Scientist: A lysine juts from a strand of our target, a dehydratase from Pseudomonadota, and both chains of the antibody Fv approach it.

The target sequence is: MNEELYEEIQVGFHLPAFQAPPVSRQALAIYCGASGDHNPIHVDIDFAKSAGLDDVIAHGMLVMAYAGRMLTNWMPQSSIKNFDIRFLNMTEIGEKICSNGVVREKFIEANQKFLVVEVLAKGQDGLSKLSGSATLSFP

The starting Fv is: VH: QVKLQQSGAEFVKAGASVKLSCKTSGYSITKLSMHWVKQSPGQGLEWIGEIISKYDFINYNQKFKGKATLTVDKSSSTAYMHLNSLTSEDSAVYYCTSRKPKSFSWGQGTTVTVSS VL: DIELTQSPLSLPVSLGDQASISCTSSQSVVDGESSDFVHWYLQKPGQSPKLLIYTVTINYSGVPDRFSGSGSGTDFTLKISRVEAADLGIYFCSQTFPFPETFGGGTKLEIK

Colleague: That is K122. Unprefixed residues are the target's, while H: and L: mark the binder's heavy and light chains, each numbered sequentially. All structures here are modeled and all binding effects predicted, not measured.

Scientist: What about H:I52T + L:D36H? H:I52 rests against L88, and L:D36 forms a salt bridge with K96.

Colleague: That is predicted to diminish binding sharply, leaving no reliable pose. Losing either the nonpolar contact or the charge pair could be responsible.

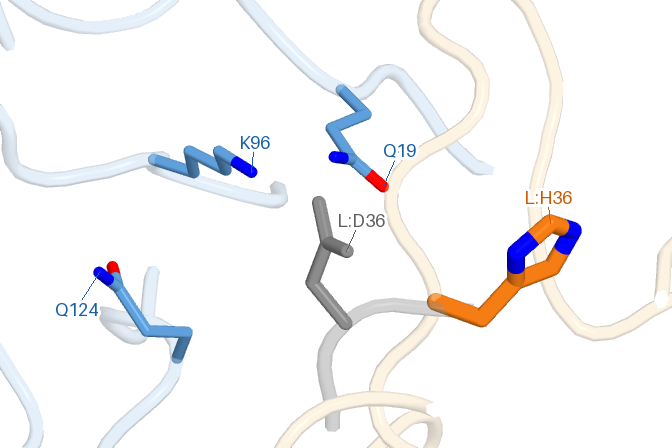
L:D36H near Q19, K96 and Q124, with the old side chain gray, the new one orange and the target blue. Only one of the repeated predictions is pictured each time, with dashes for its possible hydrogen bonds; the text follows the consensus of the predictions, so the two can differ.

Scientist: And H:I52S + L:H39K? Besides shrinking the side chain on L88, it replaces a histidine grazing Q124 and D125.

Colleague: It is a far poorer predicted binder, again without a dependable pose. Both variants make H:52 small and polar, which may suit a leucine badly, but neither isolates that swap.

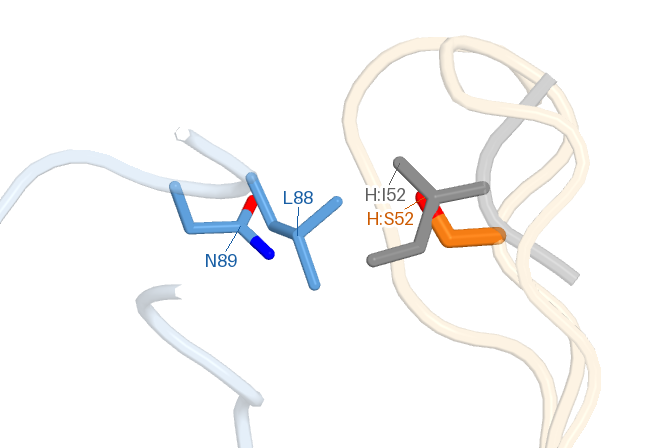
H:I52S beside L88 and N89.

Scientist: Take H:F57M + L:F97I. H:F57 lies against L88 and S131, while L:F97 covers A17, C98, S99, N100 and K122.

Colleague: The predicted effect is strongly negative, and the placement is uncertain. Flat rings may cover these strands better than aliphatic side chains, though either loss could dominate.

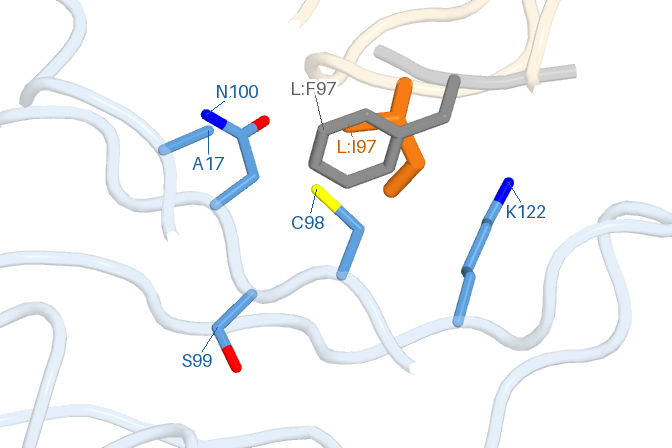
L:F97I among A17, C98, S99, N100 and K122.

Scientist: How does L:F37L fare? That ring touches C98, G123 and Q124.

Colleague: It is a poorer predicted binder. Leucine keeps C98 and Q124 but misses G123, although L:P98 now meets N100. A broad ring probably fills the space over the glycine better.

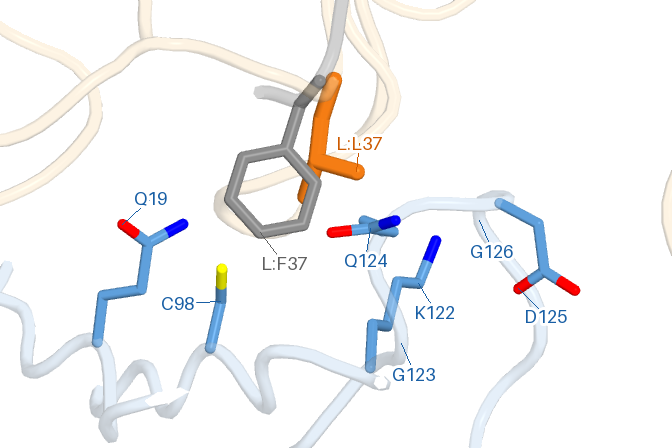
L:F37L with C98, G123, Q124 and their neighbors.

Scientist: What of H:N59D, where the asparagine just brushes L120?

Colleague: It is predicted to boost binding and becomes the baseline. Aspartate forms a salt bridge with K122, the likely benefit. Meanwhile H:R99 no longer crowds that lysine's positive charge, and its backbone partner shifts from G126 to D125. L:Y54 reaches D125, and H:I52 leaves L88.

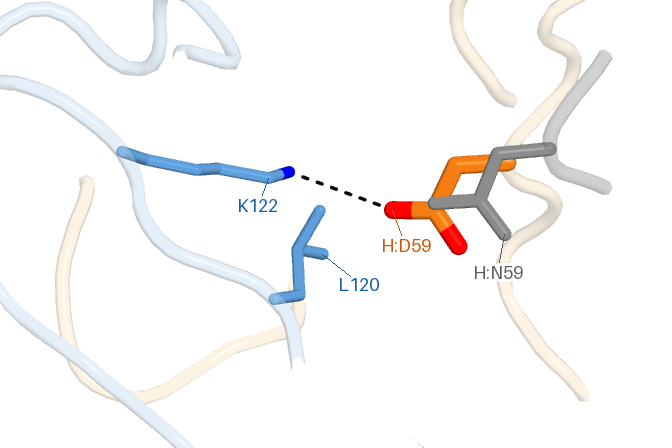
H:N59D near L120 and K122.

Scientist: On that baseline, consider H:Y55F + L:P98Q. The tyrosine sits on L88 and hydrogen-bonds to its backbone, while its own backbone bonds to R86. The proline has no lasting contact.

Colleague: The predicted effect is strongly positive, so both swaps join H:N59D in the baseline. H:F55 keeps the R86 bond and L88 packing, losing the bond to L88. L:Q98 meets H14, L:F97 reaches Q19, and the backbones of L:F97 and L:F99 bond to N100. Removing proline may let CDR-L3 settle against the strand, but neither swap can be credited alone.

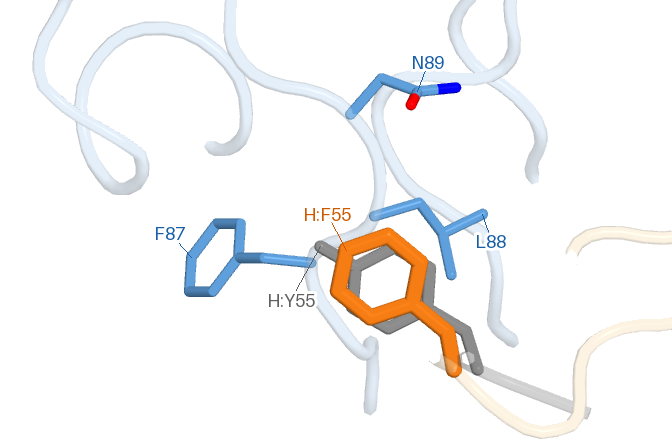
H:Y55F beside F87, L88 and N89.

Scientist: And L:V29F? The valine only skims Q19.

Colleague: Predicted binding is essentially unchanged, so the baseline stays. The ring finds no stable partner and L:F97 loses Q19; the extra bulk seems to go unused.

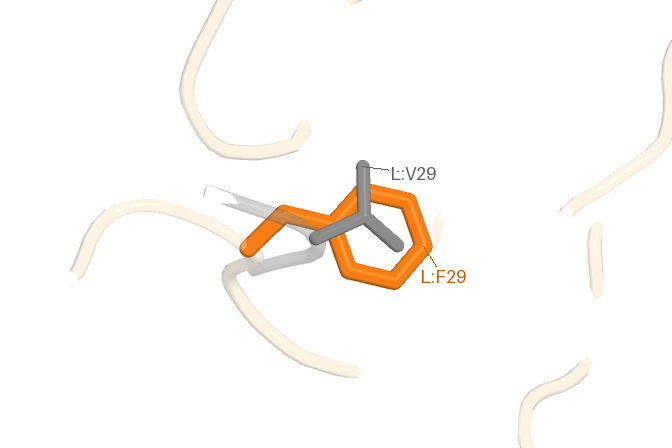
L:V29F, with no target residue close enough to draw.

Scientist: What does H:P101R do? This CDR-H3 proline nestles against E92 and L127.

Colleague: The predicted effect is neutral. Arginine keeps both contacts and forms salt bridges with E92, E95 and D125, while L:Y54 loses Q124 and L:F97 loses Q19. The cost of pulling charges out of water and pinning a flexible side chain may cancel the gain.

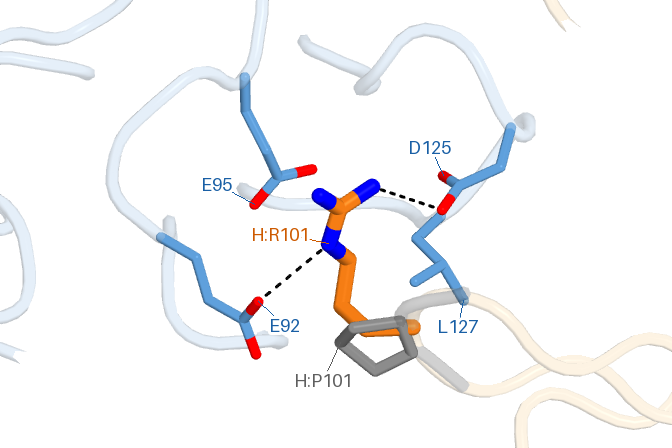
H:P101R among E92, E95, D125 and L127.

Scientist: Next door is H:K102G, at a lysine with no persistent target contact.

Colleague: That is predicted to diminish binding. Glycine has no steady partner either, and L:F97 loses Q19. That loss also occurs in neutral variants, so the contacts leave this unexplained.

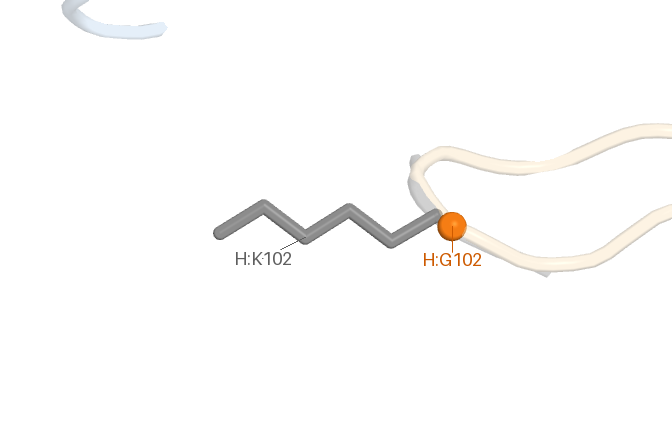
H:K102G, with no target residue within drawing range.

Scientist: Suppose they come together as H:P101R + H:K102G, replacing the proline on E92 and L127 and its unengaged neighbor.

Colleague: Predicted binding roughly matches the baseline. Arginine again pairs with E92, E95 and D125, and L:F97 loses Q19. It seems to offset the glycine, perhaps by restoring the loop's positive charge near those acids.

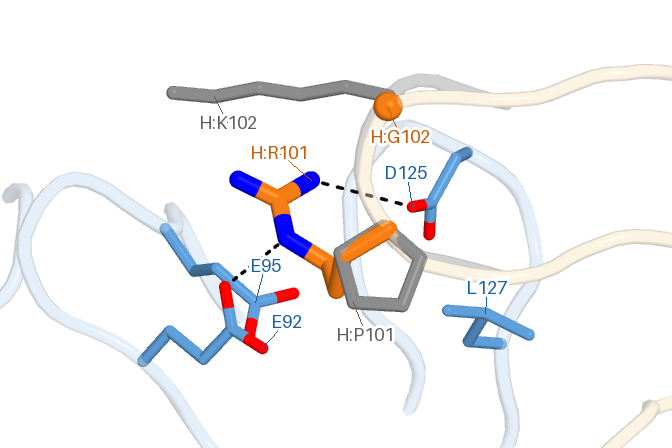
H:P101R + H:K102G near E92, E95, D125 and L127.

Scientist: And H:P101R + L:E33D, the same proline plus a glutamate that holds nothing steadily?

Colleague: There is little predicted change. Arginine makes the same salt bridges, and the shorter acid only grazes Q19 and K96, apparently too lightly to matter.

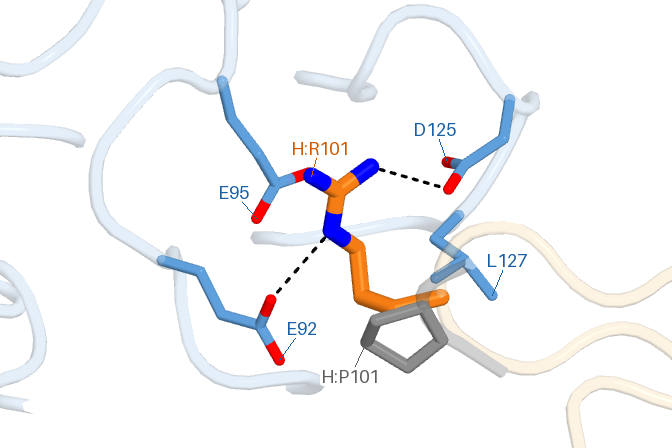
H:P101R facing E92, E95, D125 and L127.

Scientist: What happens with H:E50R? The glutamate hydrogen-bonds to S128.

Colleague: It is a much poorer predicted binder, with no trustworthy pose. A long, positive side chain plausibly disrupts that bond and repels nearby K122.

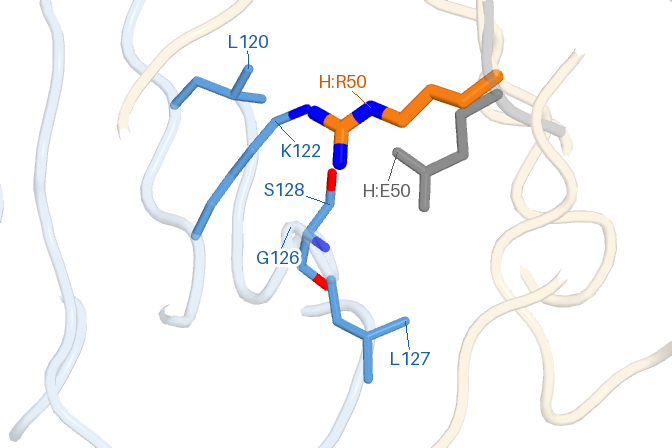
H:E50R laid onto the baseline's pose, near K122, L127 and S128.

Scientist: Consider L:F37W + L:T96I. The phenylalanine now touches Q19, K96, C98 and Q124; the threonine bonds to the Q124 backbone and leans on G126.

Colleague: Together they leave predicted binding about level. Tryptophan adds I97, G123 and a hydrogen bond to Q19. Isoleucine lies against Q124 and D125 but lacks a hydroxyl to bond with. L:D36 also loses its Q124 bond, and L:F97 its Q19 contact, so wider packing may just balance these losses.

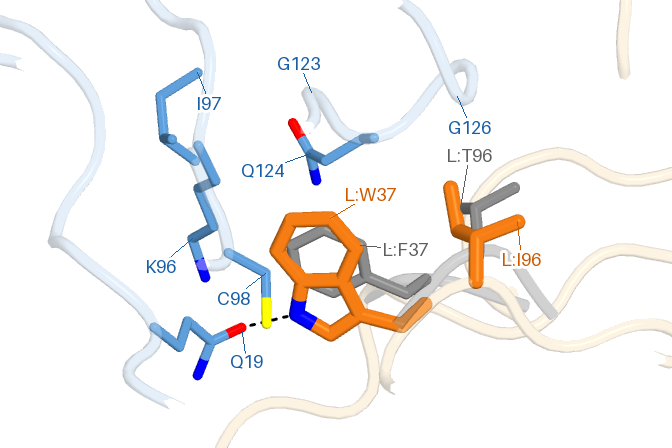
L:F37W + L:T96I with Q19, K96, C98, G123, Q124 and G126.

Scientist: How about H:R99L + H:P101R? H:R99 bonds to the D125 backbone and touches L127, while the proline meets E92 and L127.

Colleague: The predicted effect is again negligible. Leucine covers G126 and L127, and the new arginine pairs with E92 but approaches positive K129. H:F55 gains N89, while L:D36 loses its Q124 bond and L:Y54 leaves Q124 and D125. It looks like an even trade.

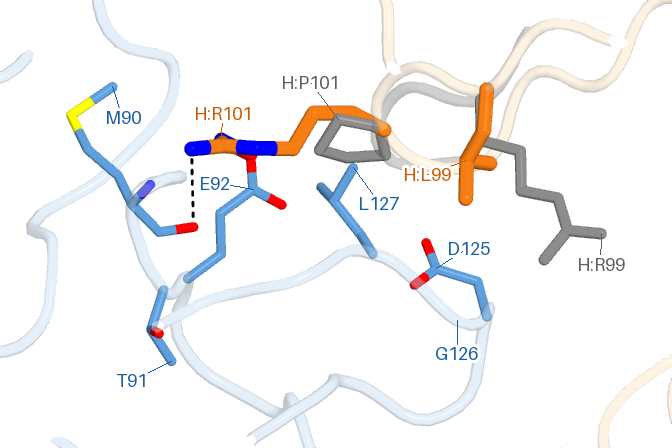
H:R99L + H:P101R near E92, D125, G126 and L127.

Scientist: And H:S33A + L:V30L? The serine lightly contacts N89 and L127, and the valine brushes Q19.

Colleague: The predicted effect is negative. Alanine only skims L127 and leucine loses Q19, although H:I52 returns to L88. Such faint contacts hardly explain the drop, and either swap might cause it.

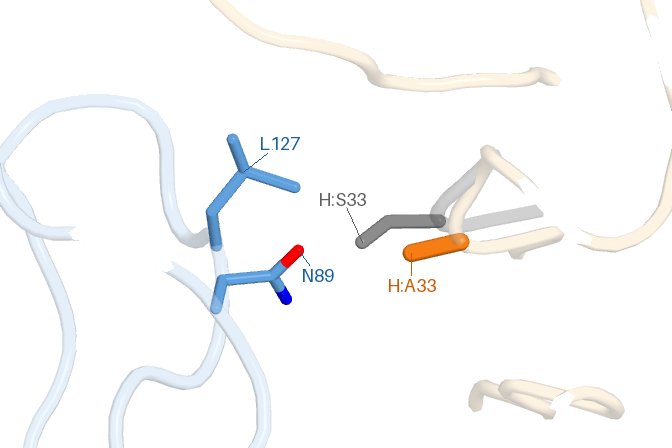
H:S33A beside N89 and L127.

Scientist: Which design comes out best?

Colleague: H:N59D + H:Y55F + L:P98Q is a far better predicted binder than the start, with a confidently modeled interface. Its sequence is: VH: QVKLQQSGAEFVKAGASVKLSCKTSGYSITKLSMHWVKQSPGQGLEWIGEIISKFDFIDYNQKFKGKATLTVDKSSSTAYMHLNSLTSEDSAVYYCTSRKPKSFSWGQGTTVTVSS VL: DIELTQSPLSLPVSLGDQASISCTSSQSVVDGESSDFVHWYLQKPGQSPKLLIYTVTINYSGVPDRFSGSGSGTDFTLKISRVEAADLGIYFCSQTFQFPETFGGGTKLEIK

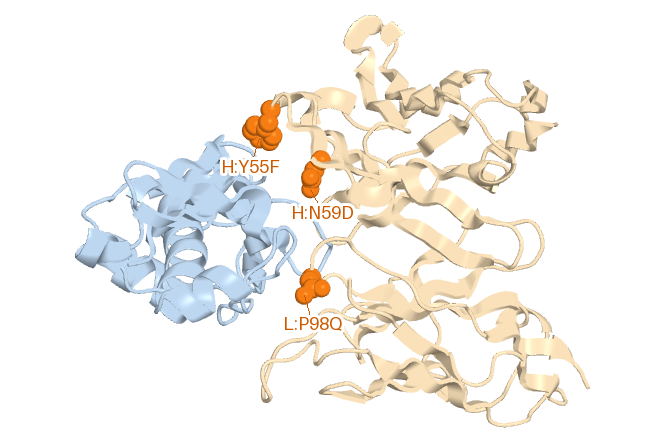
The whole final complex, target pale blue and binder pale orange, with side chains that differ from the start as orange spheres.

Scientist: So what does this target want from a binder?

Colleague: The predictions favor aromatic rings on its strands: H:F55 and H:F57 over L88, L:F37 and L:F97 around C98, and L:F99 on L120 and K122. Around them, the best design has L:Q98 by H14, backbone bonds from CDR-L3 to N100, L:D36 paired with K96, and L:T96 bonded to Q124. Acids are favored at H:50, by S128, and at H:59, although in the final model H:D59 sits near the like charge of E118 and its K122 bridge is not evident.

They argue against arginine at H:50, leucine at L:37, glycine alone at H:102 and, more tentatively, small polar residues at H:52. Extra salt bridges from H:101 bring no net predicted gain over the baseline.